# Fitting a minibinder to a helix and its neighboring loops

The surface this binder covers centers on the end of a target helix, where exposed methionines and leucines give way to a glycine-containing turn. Acidic side chains lie to one side, and a loop carrying an arginine and a proline lies to the other. The target is a bacterial dinitrogenase iron-molybdenum cofactor biosynthesis domain-containing protein, and the binder is a helical miniprotein of 85 residues.

Target sequence: MKIAIPSVLPGGLEAQVGAHFGHCDCYTLVDVEDGAVVKSEVIPSCAHEHGGCLAPVNYLADRGVTVLLAGGMGMRPLMGFLQEGVDVYYAAGIETVEKAVAAHIAGELPRFSPNHSCGGGHH

Starting binder: SEEERLEREFERMLREHKKRSERLLKEYERRAKSKEQLRRFERLRRADEVLVRFLEEVDLTPRDRVTILKRQTDALEEQKEEIAR

Predicted starting complex, target first:
Amino acid sequence: MKIAIPSVLPGGLEAQVGAHFGHCDCYTLVDVEDGAVVKSEVIPSCAHEHGGCLAPVNYLADRGVTVLLAGGMGMRPLMGFLQEGVDVYYAAGIETVEKAVAAHIAGELPRFSPNHSCGGGHH
Amino acid sequence: SEEERLEREFERMLREHKKRSERLLKEYERRAKSKEQLRRFERLRRADEVLVRFLEEVDLTPRDRVTILKRQTDALEEQKEEIAR
Repeated sequence: MKIAIPSVLPGGLEAQVGAHFGHCDCYTLVDVEDGAVVKSEVIPSCAHEHGGCLAPVNYLADRGVTVLLAGGMGMRPLMGFLQEGVDVYYAAGIETVEKAVAAHIAGELPRFSPNHSCGGGHH
Repeated sequence: SEEERLEREFERMLREHKKRSERLLKEYERRAKSKEQLRRFERLRRADEVLVRFLEEVDLTPRDRVTILKRQTDALEEQKEEIAR
């Protein structure tokens, strides 16, 4: 399973989770096998000029991402991810990539829904 | 009520979609001969599974469920046509 997490530079497991999937510094990609992190890497964010809010969808899906953990997203990119076979989970209020991944492995994150895209922050 | 009518429409469409998607994906798997085609098959199967689970698990209006399901059904049909070429 390959998980993408929007991240603040420099990225990696200890990095801060980015607030919005499409306006982040980078993505941390985390490979999980049998409930354990086996690998991580950092990739740059992609250009948004080509395809607007959907460019990150193809970028991540083409790299084999099947799960996205995000704190902010609109409905169009959410539908795009689902249509490319990427599950999206709500990770607002989680500080670091490793904590978000651990929460997901533990089954603690809800699926991202339209209610989460209404701009309400969790504090 | 209209909400009740849309819920019945969604349930009918979902049953039809599941039957159609099963047939299309089995045909894709049967025709896939290369590593690239097999990866495309797995991506299509996962996309259908993910979207159906989303429609079943997330609180949506019946109109939104119908709209999203129709888009997925159309997308699967387009992929079958590409495979046949």

The binder's second helix supplies most of the starting interface, with help from the following loop and third helix. Each candidate is made from the best design so far, called the reference, and compared with it. All structures and shifts in binding described here are computed predictions, unconfirmed by experiment.

## The central helix and its surroundings

The first candidate makes the change A47→G in the binder's second helix, where the alanine rests against target Q83 and E84. It ranks far better and becomes the reference.

The glycine only grazes target L82 through G85, while binder Q72 gains a hydrogen bond to target Q83. Glycine usually destabilizes a helix, but here removing a methyl group may let the two backbones settle together more comfortably.

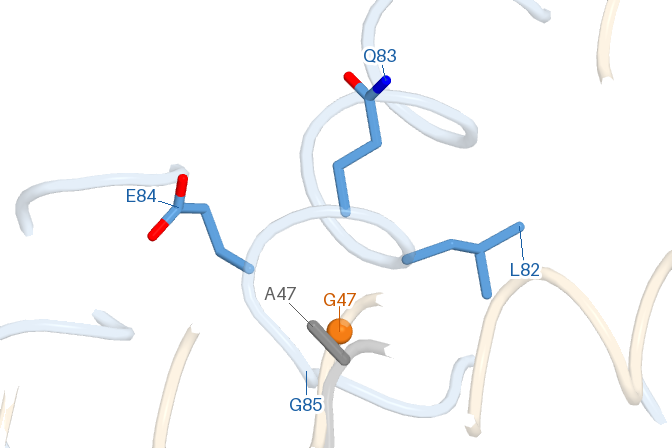
A47→G beside target L82, Q83, E84 and G85, with the old side chain in gray, the new residue in orange and the target in blue. Throughout, dashed lines are the polar contacts of just the one model drawn; the text follows the consensus of the predictions, so the two can differ.

T67→E alters a third-helix threonine that has no persistent contact with the target. The ranking hardly moves, so the reference stays. Glutamate finds no lasting partner either, which probably explains the indifference.

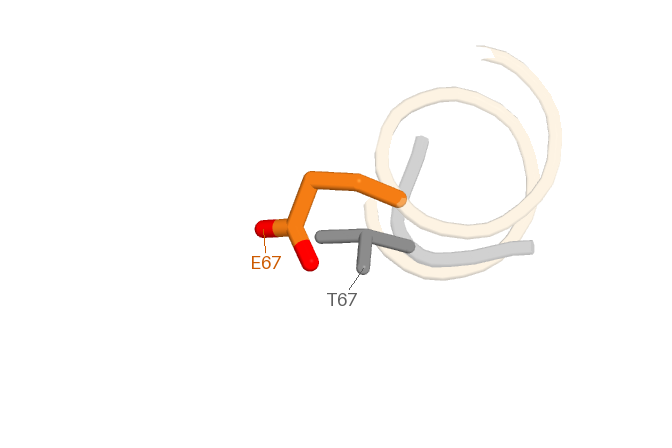
T67→E, with no target residue near enough to draw.

L51→T replaces a binder leucine lying against target M79, L82 and Q83. This candidate ranks worse and is set aside. Threonine only brushes target L82 and Q83, and the hydrogen bond from binder Q72 disappears. On its own, the shorter, more polar side chain seems to give up hydrophobic packing without compensation.

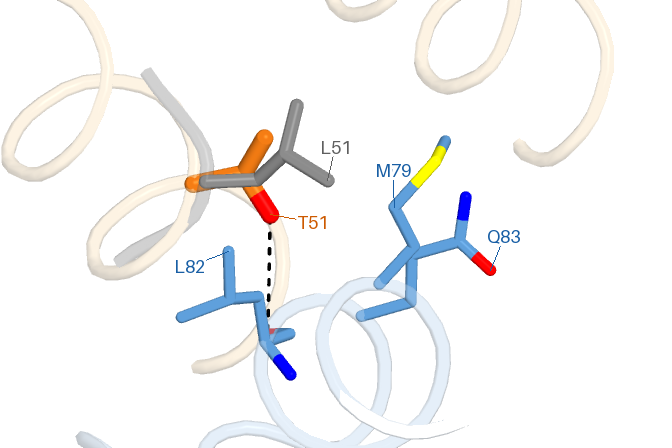
L51→T with target M79, L82 and Q83.

## The charged flanks

R40→L + R43→K + E57→H changes residues on both flanks. Binder R40 forms a salt bridge with target E84, binder R43 pairs with target D62 and E84 while touching A61, and binder E57 pairs with target R111.

The result ranks far worse, and the binder can no longer be placed reliably on the target. Lost charge pairing is a plausible cause, although the three changes cannot be judged separately.

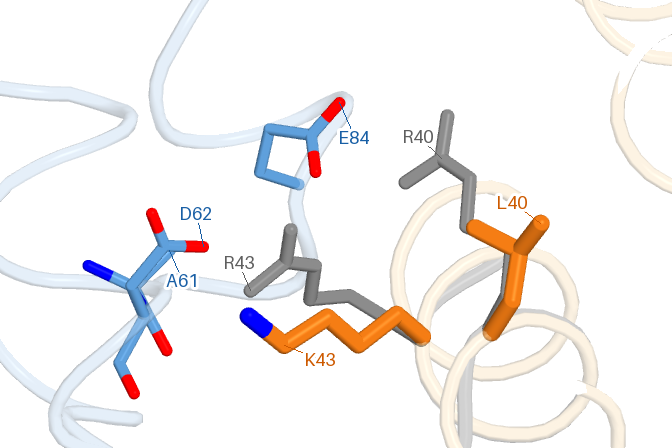
R43→K and R40→L, overlaid on the reference pose, near target A61, D62 and E84.

Next comes R40→H + R46→Y + D64→Q. Besides the arginine paired with target E84, this replaces binder R46, which lies along target T66 and G85, hydrogen bonds to their backbones and forms a salt bridge with D87. Binder D64 just skims target H122.

This combination also ranks far worse, with no dependable binding arrangement. Histidine and tyrosine probably cannot reproduce arginine's reach and positive charge, though no single change is isolated.

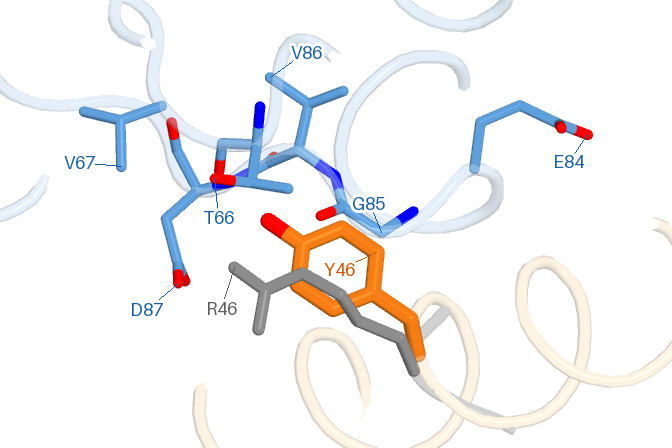
R46→Y, overlaid on the reference pose, near target T66, V67 and E84 through D87.

## Around the target's L82

D48→N + L51→T + F54→Y works along the second helix. Binder D48 has no regular target partner, binder L51 touches target M79, L82 and Q83, and binder F54 sits against target L78 and L82. The candidate ranks better, and all three changes join G47 in the new reference.

Binder Y54 keeps both leucine contacts and adds a hydrogen bond to the backbone of target F112. Binder T51 now hydrogen bonds to the backbone of target L82, while binder N48 remains unengaged. Elsewhere, binder R53 gains a salt bridge to target D87 and binder D64 meets target M75, although binder Q72 loses its hydrogen bond.

Since L51→T alone ranks worse, its companions must offset or alter its effect. Tyrosine is an appealing explanation, because it adds a polar anchor while keeping the ring, but it is never tested alone.

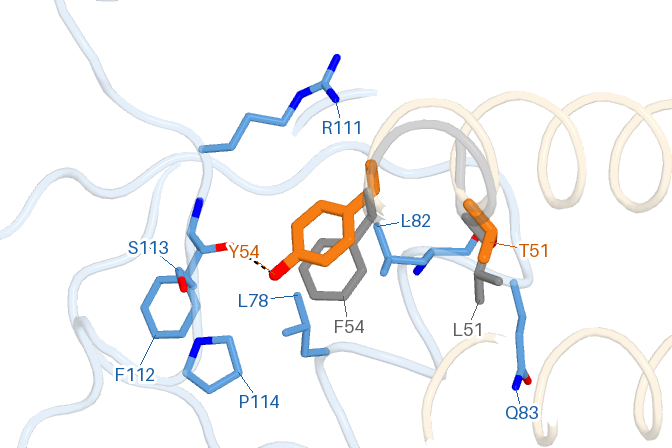
F54→Y and L51→T with target L78, L82, Q83 and R111 through P114.

G47→S puts a small side chain where the binder's glycine lightly touches target L82 through G85. It ranks far worse, and the glycine stays.

Serine contacts target Q83 and hydrogen bonds to the backbones of L82 and Q83, and binder E57 adds packing against target R111. However, binder V50 loses its packing and T51 its hydrogen bond, both with target L82, and binder R43 leaves target A61. Together with the alanine comparison, this suggests that even a small side chain here disturbs the surrounding fit. New hydrogen bonds need not improve an interface.

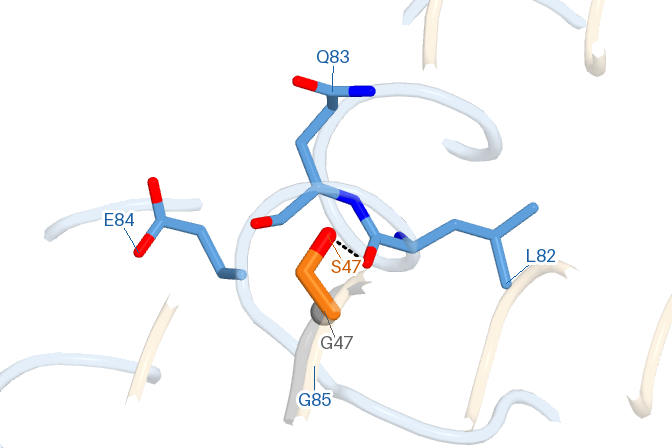
G47→S beside target L82, Q83, E84 and G85.

G47→K + Y54→R + R71→G replaces that same glycine, the tyrosine spanning target L78, L82 and F112, and a third-helix arginine resting on target M79. The candidate ranks far worse and yields no trustworthy pose. Crowding by lysine is a likely contributor, though losing the aromatic ring or the methionine contact could matter too.

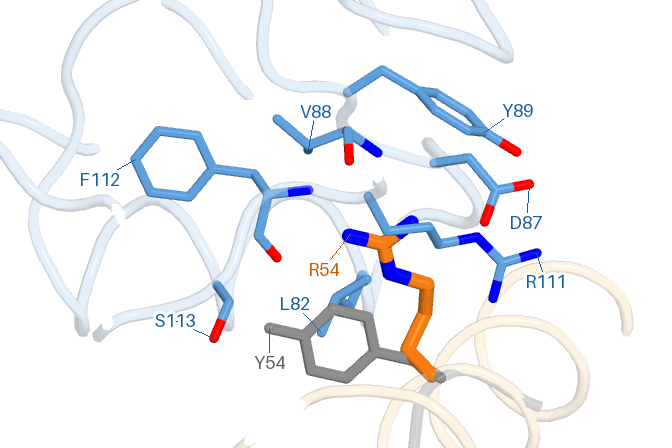
Y54→R, overlaid on the reference pose, near target L82, D87 through Y89 and R111 through S113.

## Where loop meets loop

In the binder's loop, L60→I swaps a leucine touching target P114 for its isomer. The two designs rank about the same, and the reference is kept. Isoleucine makes only glancing contact with target S113 and P114, so close packing at this edge appears dispensable.

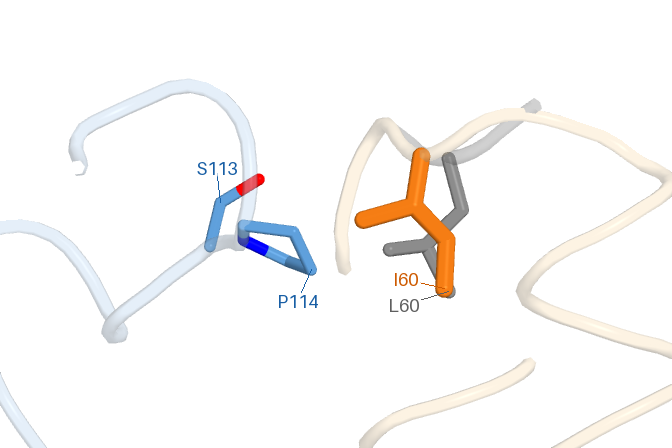
L60→I next to target S113 and P114.

Nearby, V58→D changes a binder valine that leans on target R111. It ranks far worse. Although an acid might be expected to pair with that arginine, the aspartate holds no steady contact at all. The likely cost is lost nonpolar packing, perhaps compounded by placing another negative charge between binder E57 and D59.

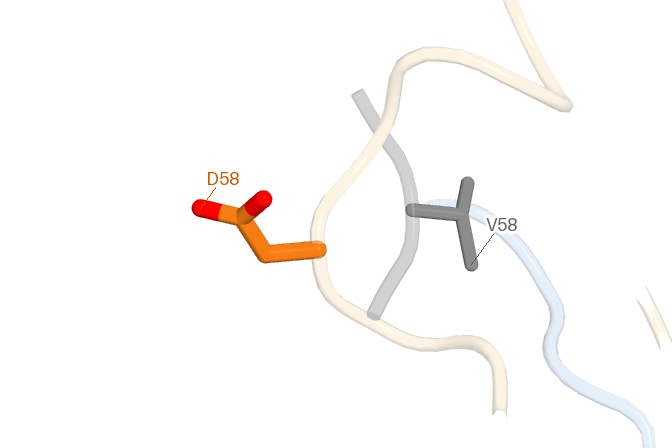
V58→D, with the earlier binder overlaid on the new pose and no target residue near enough to draw.

## Along the second helix

R46→N + G47→Y + R71→Y alters the binder arginine lying on target T66 and G85, the glycine facing target L82 through G85, and the arginine against target M79. This set ranks far worse, and its position on the target is uncertain. Tyrosine probably cannot fit where even serine is disfavored, but the arginine replacements may share the blame.

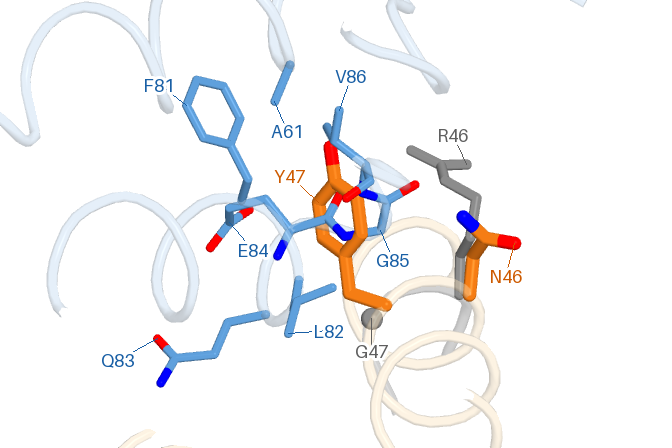
G47→Y and R46→N, overlaid on the reference pose, near target A61 and F81 through V86.

L44→A trims a binder leucine that makes no sustained target contact. The ranking is essentially unchanged, and the reference keeps its leucine. Alanine also stays clear of the target, suggesting that this side chain contributes little to predicted binding.

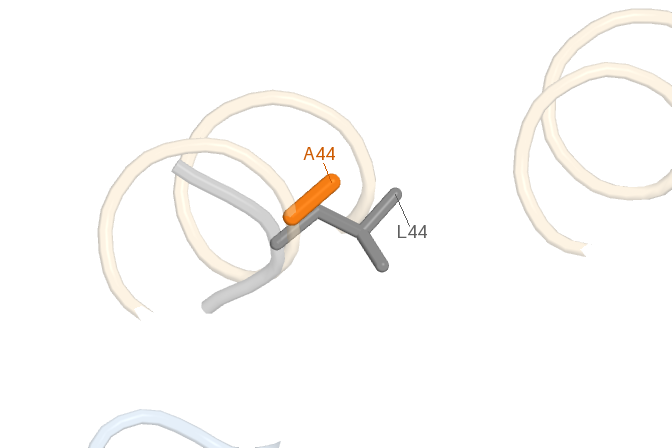
L44→A, with no target residue within drawing distance.

R43→L + R53→E + E57→G changes three salt-bridging residues. Binder R43 pairs with target D62 and E84, binder R53 pairs with target D87 while sitting near the like-charged R111, and binder E57 pairs with that target arginine.

The candidate ranks far worse, with no convincing docked structure. Any relief of repulsion near target R111 is presumably outweighed by the lost pairings, and glycine may also loosen the helix end.

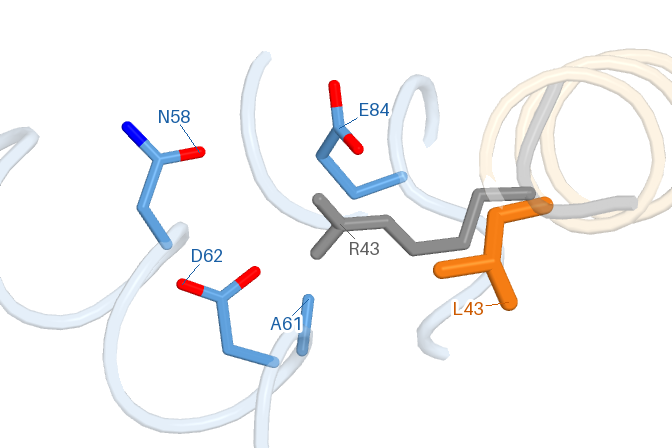
R43→L, overlaid on the reference pose, near target N58, A61, D62 and E84.

In R40→P + R46→N + R71→K, the outgoing binder arginines contact target E84, the T66 and G85 pair, and M79, respectively. Replacing them together ranks far worse.

Proline has no stable target contact, asparagine scarcely reaches target G85, and binder R43 slips off target A61. Lysine retains the contact with target M79 and adds a hydrogen bond from its backbone to Q83. The damage therefore seems more likely to come from the first two changes, possibly including helix distortion by proline.

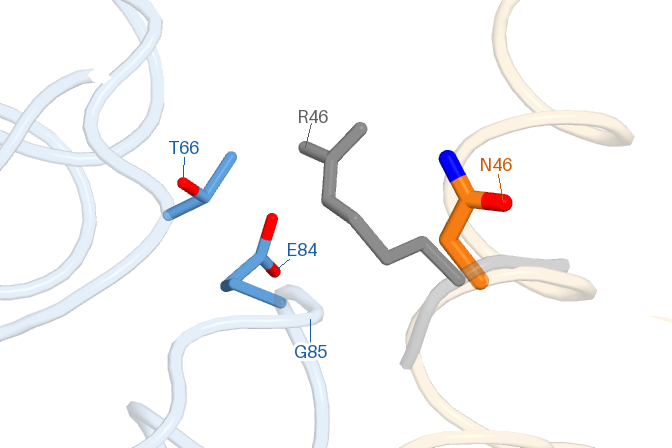
R46→N with target T66, E84 and G85.

## Beside the target's R111

R40→Q + E57→H + D59→N replaces the binder's salt-bridge partners for target E84 and R111, plus a loop aspartate that brushes target S113 and N115. Against the reference, it ranks far worse.

Glutamine finds no lasting partner, and histidine only skims target R111. The backbone of binder N59 hydrogen bonds to target S113, and binder Y54 gains contact with target R111. Meanwhile, binder R43 and R46 lose their packing on target A61 and T66, and binder T51 loses its hydrogen bond. Removing charge pairs at both ends may unsettle the helix between them.

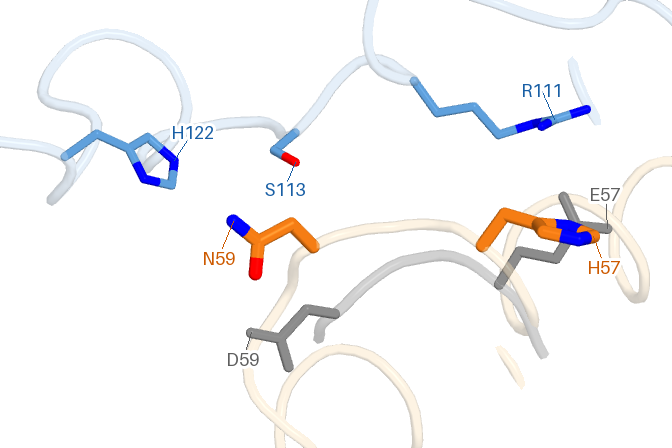
D59→N and E57→H with target R111, S113 and H122.

E57→Q exchanges the binder glutamate paired with target R111 for a neutral residue of similar shape. It ranks worse and is not kept. Glutamine lies against target R111 and hydrogen bonds to it, and binder Y54 also meets that arginine. These contacts apparently fall short of a salt bridge, pointing to the value of the charge itself.

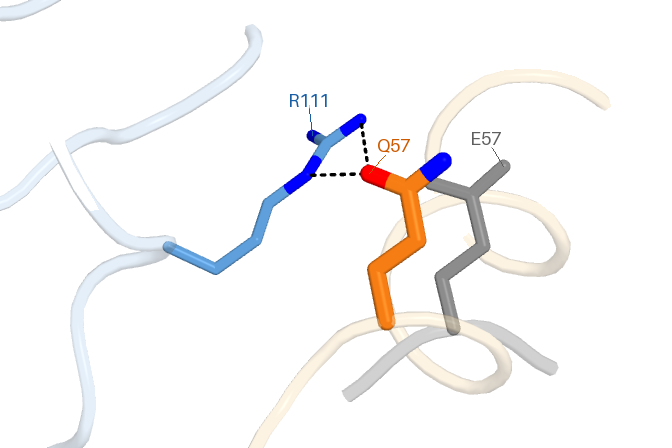
E57→Q beside target R111.

## The whole interface

The best design overall carries A47→G + D48→N + L51→T + F54→Y. It ranks far better than the start, and its interface is predicted with confidence.

Final binder: SEEERLEREFERMLREHKKRSERLLKEYERRAKSKEQLRRFERLRRGNEVTVRYLEEVDLTPRDRVTILKRQTDALEEQKEEIAR

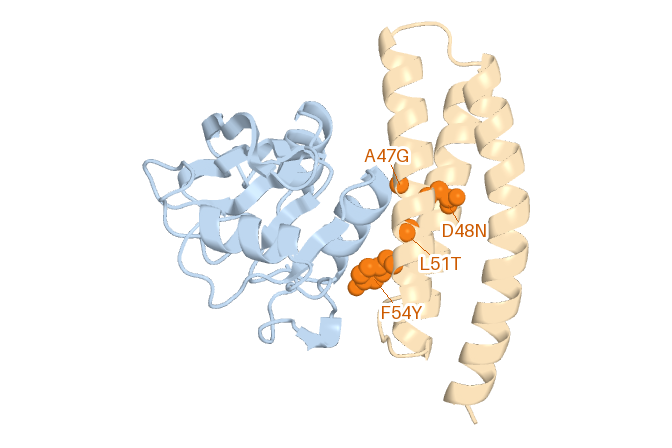
The final complex, with the target in pale blue, the binder in pale orange and side chains that differ from the start as orange spheres.

For this target, the predictions favor a close fit at the center. Glycine at binder position 47 clearly outranks both alanine and serine. Nearby, binder V50 and an aromatic ring at 54 cover target L82. Tyrosine at 54 and threonine at 51 offer hydrogen bonds to the target backbone, but they are supported only as a package with N48, and the threonine alone is disfavored.

On the flanks, the predictions favor complementary charge: arginines at binder 40 and 43 for the target's D62 and E84 patch, arginine at binder 53 for target D87, and glutamate at binder 57 for target R111. Binder R46 adds a hydrogen bond to the backbone of target G85. The glutamate has support from a single change, while the case for the arginines rests on combinations.

In the binder's loop, nonpolar valine at 58 is preferred to aspartate. The third helix covers target M75 and M79 through binder D64, T67, I68 and R71, though their individual importance is unresolved. The substitutions tried at binder 44, 60 and 67 make little difference. The moves to avoid, as modelled, are adding a side chain at 47, putting aspartate at 58 and stripping the flanking salt bridges, even when new hydrogen bonds appear in exchange.